# Reading the interface between a nanobody and LSm3

The starting design was a nanobody that laid its CDR3 loop along a strand of U6 snRNA-associated Sm-like protein LSm3. Every structure and outcome here came from computation, with nothing measured in an assay.

Target sequence: MADDGEQAPTTAVEEPLDLVRLSLDEKIYVKMRNERELRGRLHAYDQHLNMILGDVEETVTSVEIDEETYEEVYKSTKRSIPMLFVRGDGVILVSPPVRGTN

Starting nanobody: QVQLVETGGGLVQPGGSLRLSCTASGFTFSDYFMNWVRQAPGKGLEWLSGIWSNSDTKYYVDSVKGRFTISRDNAKNTLYLQMNSLQPDDTAVYFCARGDVDDSAGRHEMKYWGQGTQVTVSS

Folding the sequences together gives this model.
């Protein structure tokens, strides 16, 4: 296995918490369990990925099968949430803001 | 009915201190994540601090760490914010807010807020 302790080169980002730290007081993307995605301003976090988000847009996606075509049909619902506490045990992925990227 | 009433705001000089209180009624206070949020004139809401129901776990936005201390007294149904080293840009209306737990979703919305208390830091 070629992953013998090789680190990302000279960047400050080595762990998932480093990505969260870089997003403090900035927009952050959070993928949660239950097909929920959050985009909001990160106010605070801890070592367990518990997070406080503001100005949040929550997207919830469901999948249905079209009975005639047998194709998957994706439906999404968006909500605006002024202030949200996120439990870290529900977090799958965090991503710091990148211009032009969802 | 859920009620949150903030008190303790006022006018204070730069470098001064204030202690805010939020008295809760209409729910089991000890079961809930509680928060302080402020809104400066012409600005959006700024979350400041939160405290877990067990009082052992506290969160702060970086701009107030070391100056503000959140605490709670579950026997008195009261949330506190001790604010030290106040500066003019701390001028705002301060709200307490209840975090509503949804264990299946892993998130807590802040749906219930008090009316707020005004804090003005000016010489």
């Amino acid at each position: 296995m070629a992953d013998d302790g090789e680190q990302a080169p000279t960047t400050a980002v080595e762990e998932p918490l480093d990505l969260v730290r870089l997003s403090l007081d900035e927009k952050i993307y959070v993928k949660m369990r239950n097909e929920r995605e959050l985009r909001g301003r990160l106010h605070a976090y801890d070592q367990h990925l518990n997070m406080i988000l503001g100005d949040v847009e929550e997207t919830v996606t469901s999948v249905e099968i079209d009975e005639e075509t047998y194709e998957e049909v994706y439906k999404s619902t968006k909500r605006s949430i002024p202030m949200l506490f996120v439990r870290g045990d529900g977090v799958i992925l965090v991503s710091p803001p990148v211009r032009g990227t969802n | 009915q859920v009620q949150l009433v903030e008190t303790g705001g006022g006018l204070v000089q730069p470098g001064g201190s204030l202690r805010l209180s939020c008295t809760a009624s209409g729910f089991t206070f000890s079961d809930y994540f509680m928060n302080w949020v402020r809104q400066a004139p012409g600005k959006g809401l700024e979350w400041l601090s939160g405290i877990w129901s067990n009082s052992d776990t506290k969160y702060y936005v970086d701009s107030v760490k070391g100056r503000f201390t959140i605490s709670r007294d579950n026997a008195k149904n009261t949330l506190y914010l001790q604010m030290n080293s106040l500066q003019p840009d701390d001028t705002a209306v301060y709200f307490c807010a209840r975090g509503d737990v949804d264990d299946s979703a892993g998130r807590h919305e802040m749906k219930y807020w008090g009316q707020g208390t005004q804090v003005t830091v000016s010489s």

Numbering ran sequentially along each chain, following no antibody scheme. Binder Gly106 and His108 formed backbone hydrogen bonds with target Arg87 and Phe85, respectively. Binder Phe33, Trp52 and Tyr59 gathered around that phenylalanine, while Trp47 and Met110 rested against target Met83.

## The CDR3 strand and its neighbours

The first candidate, His108→Val, was predicted to bind better. Valine kept the backbone bond and packing with target Phe85 but gave up target Arg87, while binder Trp113 gained contact with target Met83. Valine's preference for extended backbones may have helped. This became the incumbent, the best design so far and the base for further substitutions.

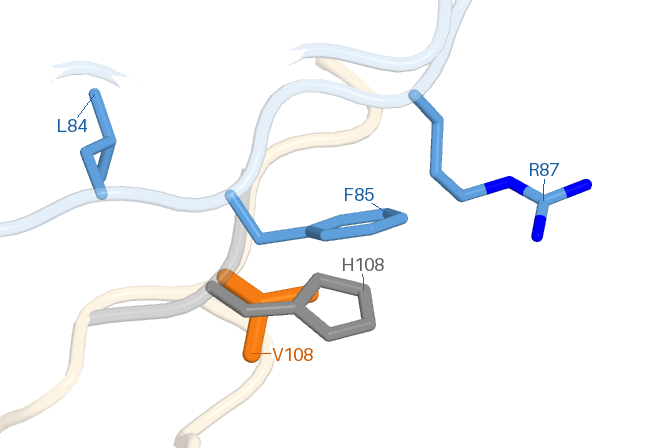
His108→Val beside target Phe85 and Arg87, with the old side chain gray, the new one orange and target residues blue. Here and below, any dashes link polar atoms that lie close in one sampled model; only those that persist from model to model count as bonds in the text.

Phe33→Met + Ser104→Met + Gly106→Lys + Val108→Leu was predicted to be severely damaging. Two residues touching target Phe85 had changed, but no reliable pose emerged to show what mattered.

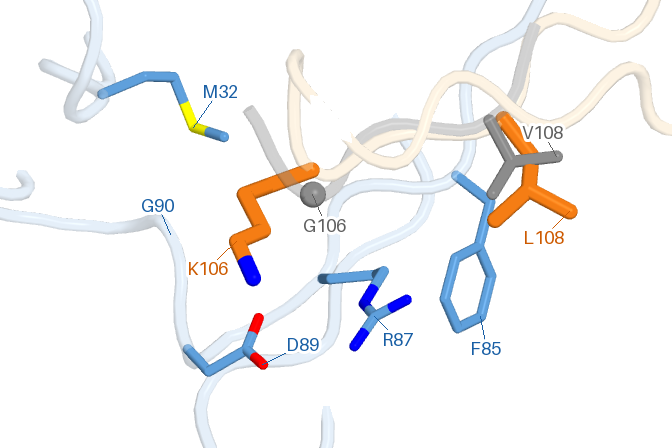
Gly106→Lys and Val108→Leu with target Phe85 and Arg87.

With Arg107→Met, predicted binding was stronger. Arginine had formed a salt bridge with target Glu58, but sat near the positive target residues Arg36 and Arg79. Methionine packed against target Arg36, Leu38 and Leu84, and probably relieved that repulsion. It was carried forward.

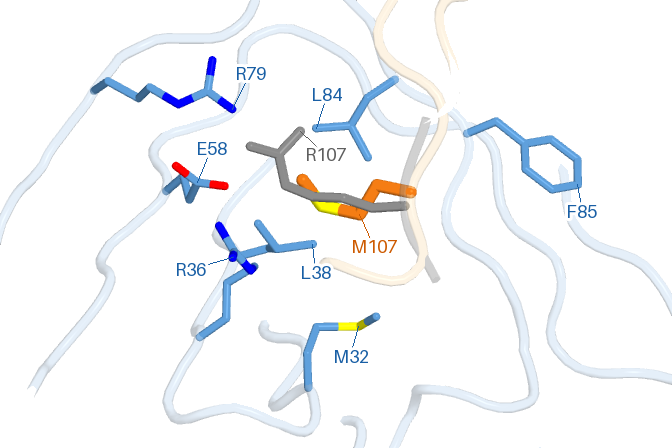
Arg107→Met among target Arg36, Leu38, Glu58 and Arg79.

Gly99→Ile + Val108→Thr + Glu109→Ile + Met110→Lys made a far poorer predicted binder. It removed the side chains that paired with target Arg79 and covered target Met83, although without a dependable structure the cause stayed open.

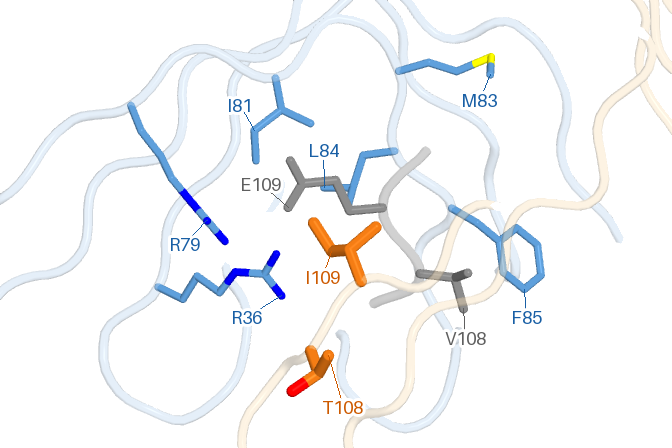
Glu109→Ile and Val108→Thr with target Arg79, Ile81 and Phe85.

Tyr59→His + Gly106→Tyr + Met107→Tyr + Met110→Asn was predicted to bind worse. Both new tyrosines added contacts, including a hydrogen bond from Tyr107 to target Glu58. Yet Asn110 only grazed target Met83, which also lost binder Leu45 and Trp113. Uncovering that hydrophobic residue may have outweighed the gains.

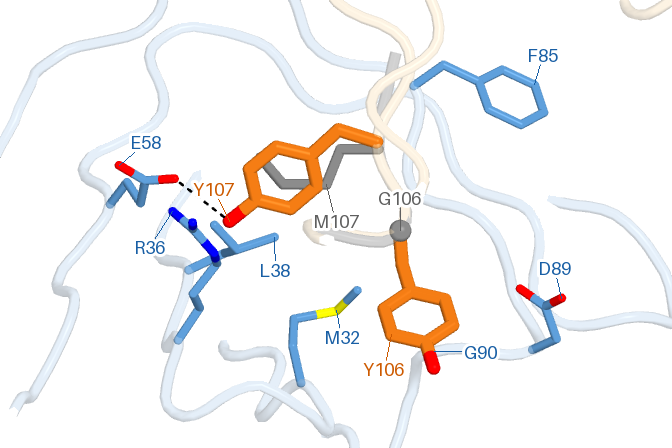
Met107→Tyr and Gly106→Tyr with target Leu38, Glu58 and Asp89.

Predicted binding was weaker with Glu109→Tyr. Tyrosine stayed against target Ile81 and hydrogen-bonded to target Glu58 and Arg79, but the salt bridge to Arg79 was gone. The negative charge was apparently worth more than these neutral bonds.

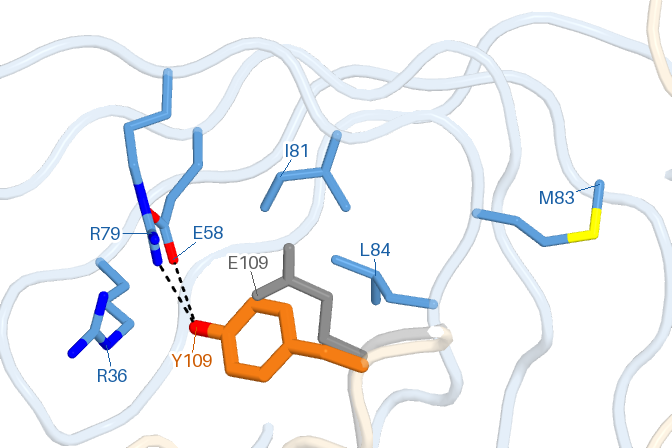
Glu109→Tyr beside target Glu58, Arg79 and Ile81.

## Across the target face, from Glu58 to Arg87

Tyr59→Trp + Val101→Tyr + Met107→Tyr + Val108→Asp was predicted to be advantageous. The larger ring at 59 reached beyond target Phe85 to Asp46 and Asn50. Tyr101 leaned on target Arg87, where valine had made no lasting contact, and Asp108 added a salt bridge to the same arginine. Tyr107 retained packing against target Leu38 and Leu84 while hydrogen-bonding to Glu58 and Arg79, suiting a patch that was part greasy and part charged. All four entered the incumbent and shared the credit.

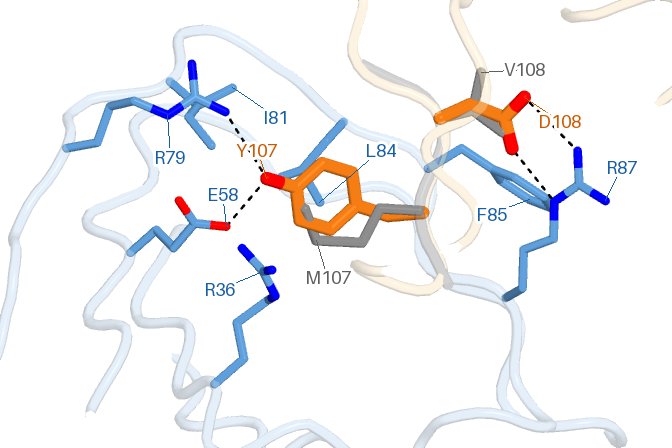
Met107→Tyr and Val108→Asp with target Glu58, Arg79, Phe85 and Arg87.

The Tyr107→Asn candidate was expected to be a weaker binder. Asparagine touched target Leu84 and Val86, but lost Leu38 and the hydrogen bonds to Glu58 and Arg79. Polarity without tyrosine's reach seemed insufficient.

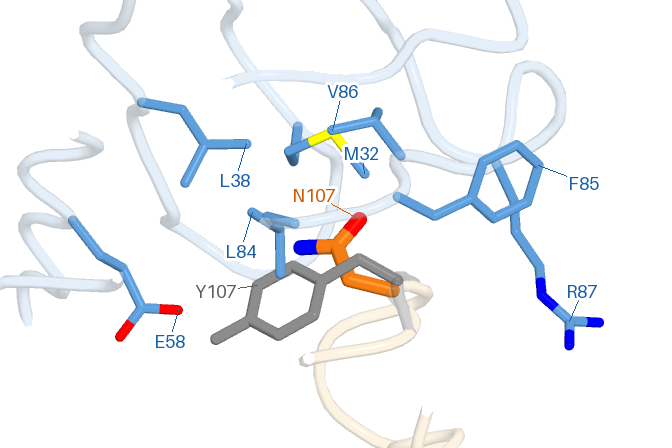
Tyr107→Asn among target Leu38, Glu58, Leu84 and Val86.

For Gly99→Leu + Gly106→Asp + Asp108→Asn + Met110→Gly, predicted binding was much weaker. The nanobody shifted, Leu99 took over the backbone bond to target Phe85, and binder positions 106, 108 and 110 all let go. The new arrangement appeared a poor replacement for the original strand pairing.

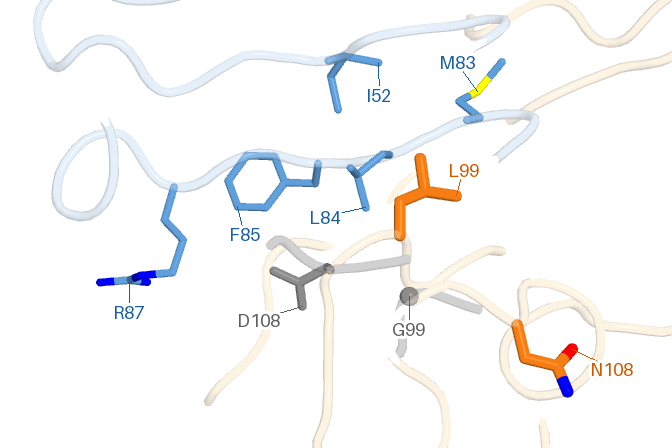
Gly99→Leu and Asp108→Asn with target Met83, Phe85 and Arg87.

Trp52→Tyr + Tyr101→Trp + Tyr107→Arg + Met110→Ile was predicted to bind far worse. Positions 52, 101 and 110 kept their partners. Arg107 paired with target Glu58 but again put positive charge near target Arg36 and Arg79, and binder Gly106 lost its backbone bond. Repulsion plausibly contributed, as the earlier single substitution at 107 had suggested.

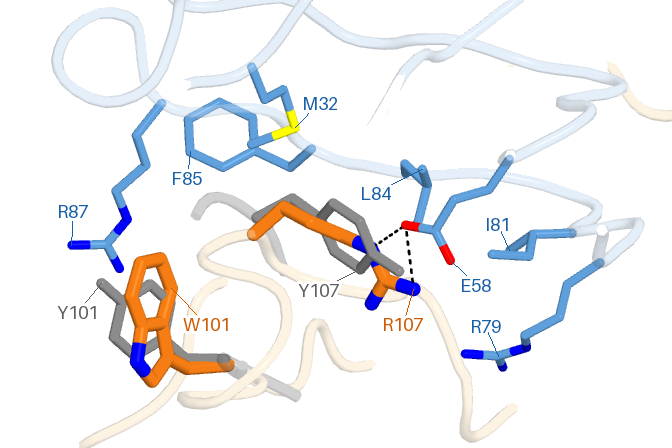
Tyr107→Arg and Tyr101→Trp with target Glu58, Arg79 and Arg87.

Tyr107→Leu was predicted to be highly damaging. Leucine lost all of tyrosine's contacts and merely brushed target Met83. Since methionine had also lacked the hydroxyl yet stayed seated, the missing hydrogen bonds did not fully explain so large a drop. Hydrophobic side chains were evidently not interchangeable here.

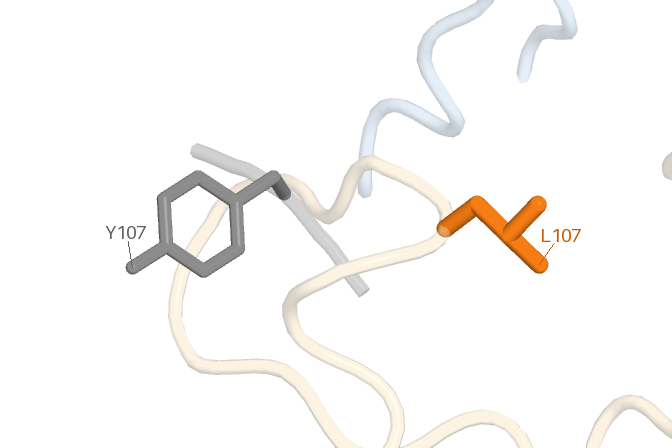
Tyr107→Leu, with the incumbent superimposed on the candidate's pose and no target residues drawn.

Trp52→Leu + Trp59→Asn + Tyr107→Arg + Glu109→Asp gave a much poorer predicted binder. It took two rings away from target Phe85, restored the positive charge at 107 and shortened the acid facing target Arg79. Any of these could have mattered, and the nanobody could not be placed with confidence.

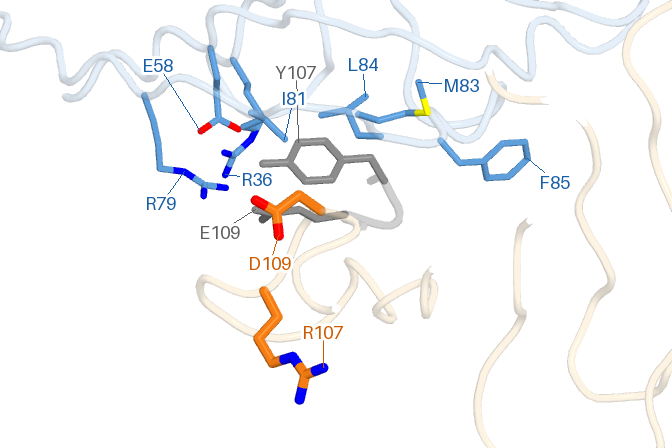
Tyr107→Arg and Glu109→Asp, overlaid on the incumbent's pose, with target Arg36, Glu58 and Arg79.

## Around target Phe85

In CDR1, Phe33→Trp was predicted to be damaging. Both rings packed against target Phe85, so the contacts offered no explanation, though the extra bulk may have fitted less comfortably.

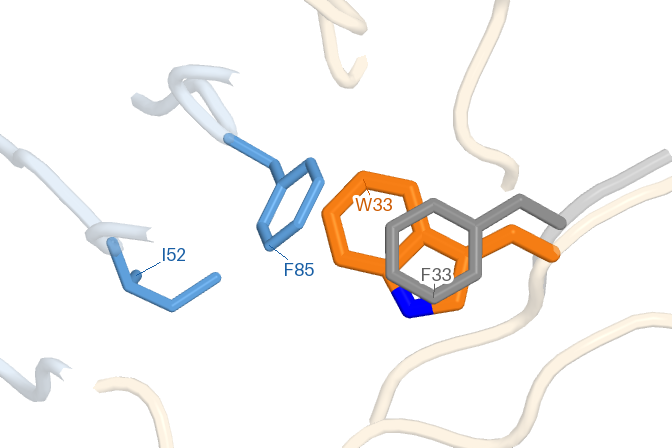
Phe33→Trp beside target Ile52 and Phe85.

Asp108→Thr left predicted binding about the same, and the incumbent stayed. Threonine preserved the backbone bond and packing with target Phe85. Target Arg87 lost its salt bridge and its contacts with binder Tyr101 and Gly106, while Tyr107 gained target Ile81 and Val86. The salt bridge thus seemed dispensable, perhaps offset by the new packing.

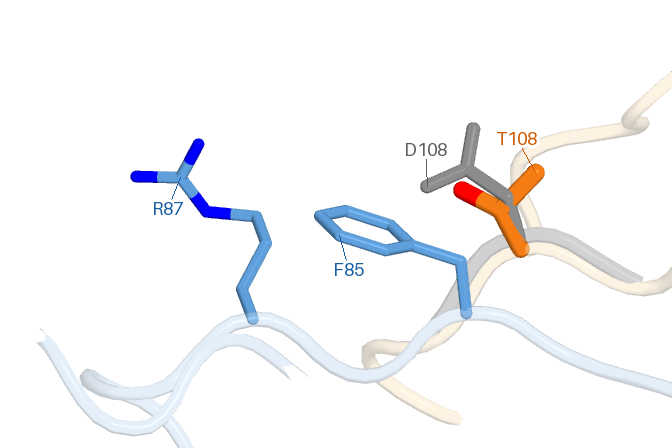
Asp108→Thr beside target Phe85 and Arg87.

Phe33→Leu was predicted to be tolerated, but was not carried forward. Leucine still lay against target Phe85, suggesting that this contact did not require an aromatic ring.

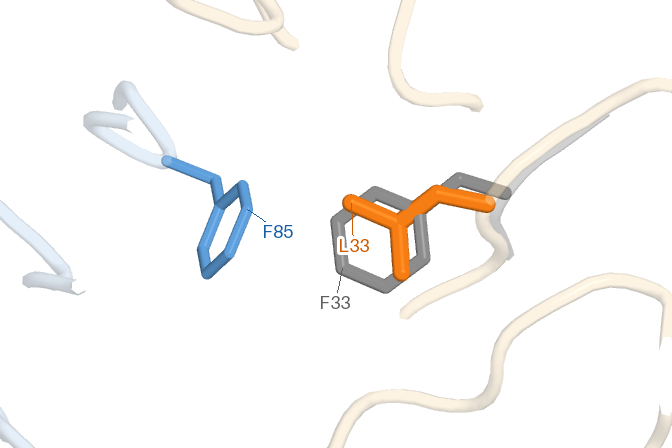
Phe33→Leu beside target Phe85.

## The CDR3 bend near target Arg33 and Asn34

The Gly106→Asp candidate was expected to bind about as well as the incumbent. It kept the backbone bond to target Arg87 and added a salt bridge to target Arg33 and contact with Gly90. Those additions brought no clear benefit, so glycine stayed.

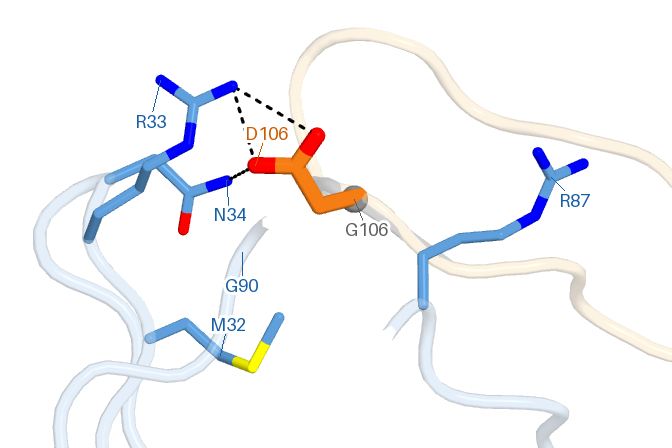
Gly106→Asp with target Arg33, Arg87 and Gly90.

Predicted binding was similarly unchanged with Gly106→Glu. The longer acid preserved the bond to target Arg87 and hydrogen-bonded to the backbone of target Gly90. For both acids, the new interactions may only have repaid the cost of shedding water.

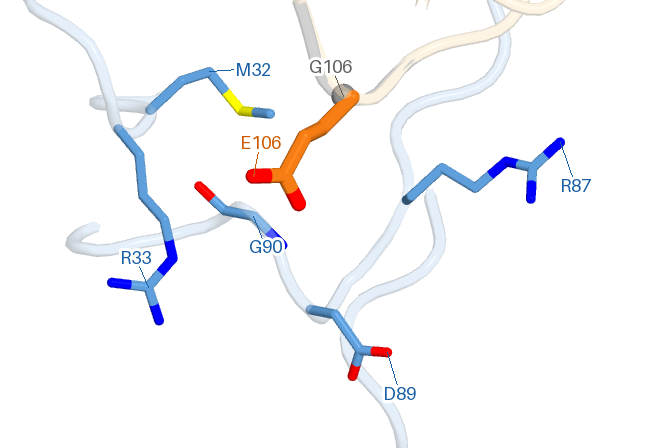
Gly106→Glu with target Arg33, Arg87 and Gly90.

Ser104→Asp was predicted to be neutral. Like serine, aspartate bonded to target Asn34 through its backbone, an interaction that needed no particular side chain.

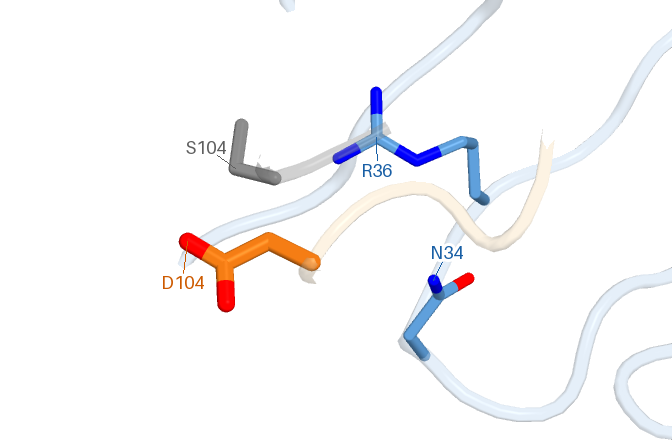
Ser104→Asp near target Asn34 and Arg36.

Ser104→Glu was also predicted to be tolerated. The backbone bond to target Asn34 persisted and the extra length found no new partner, so the incumbent kept its serine.

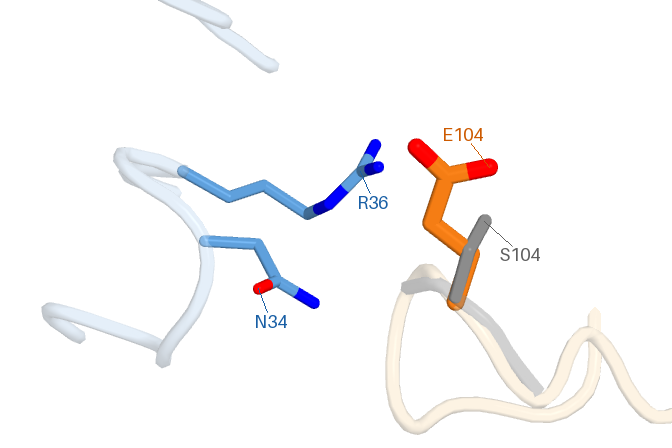
Ser104→Glu near target Asn34 and Arg36.

## The whole interface

The best design overall differed from the start by Tyr59→Trp + Val101→Tyr + Arg107→Tyr + His108→Asp. It was expected to be a far stronger binder than the starting nanobody, and its interface was modelled with confidence.

Its sequence: QVQLVETGGGLVQPGGSLRLSCTASGFTFSDYFMNWVRQAPGKGLEWLSGIWSNSDTKWYVDSVKGRFTISRDNAKNTLYLQMNSLQPDDTAVYFCARGDYDDSAGYDEMKYWGQGTQVTVSS

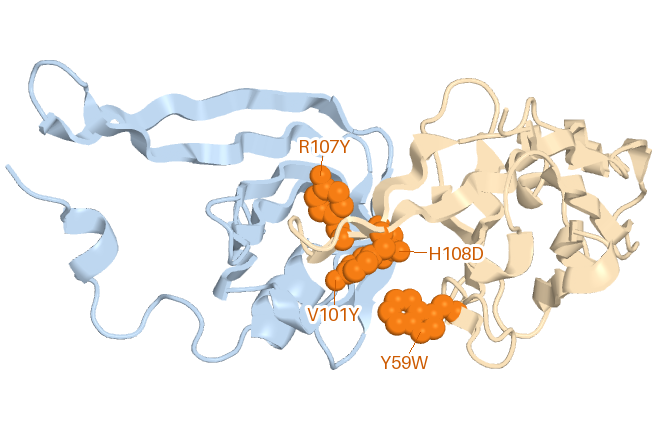
The final complex, with the target pale blue, the binder pale orange and side chains that differ from the start as orange spheres.

So what did this target want? The predictions favored a CDR3 paired along the target's backbone, with binder positions 106, 108 and 110 bonded to Arg87, Phe85 and Met83. On that frame they favored tyrosine at 107, bridging hydrophobic and charged neighbours, glutamate at 109 facing target Arg79, and methionine at 110 covering target Met83 alongside the framework. Around target Phe85, the best design held tryptophans at 52 and 59 and a moderately sized hydrophobic residue at 33, while Tyr101 met target Arg87, although 52, 59 and 101 were never varied alone.

Position 108 accepted aspartate or threonine, and 104 and 106 took acids without benefit. The predictions argued against arginine, asparagine or leucine at 107, tyrosine at 109, tryptophan at 33, and combinations that uncovered target Met83 or disturbed the strand pairing.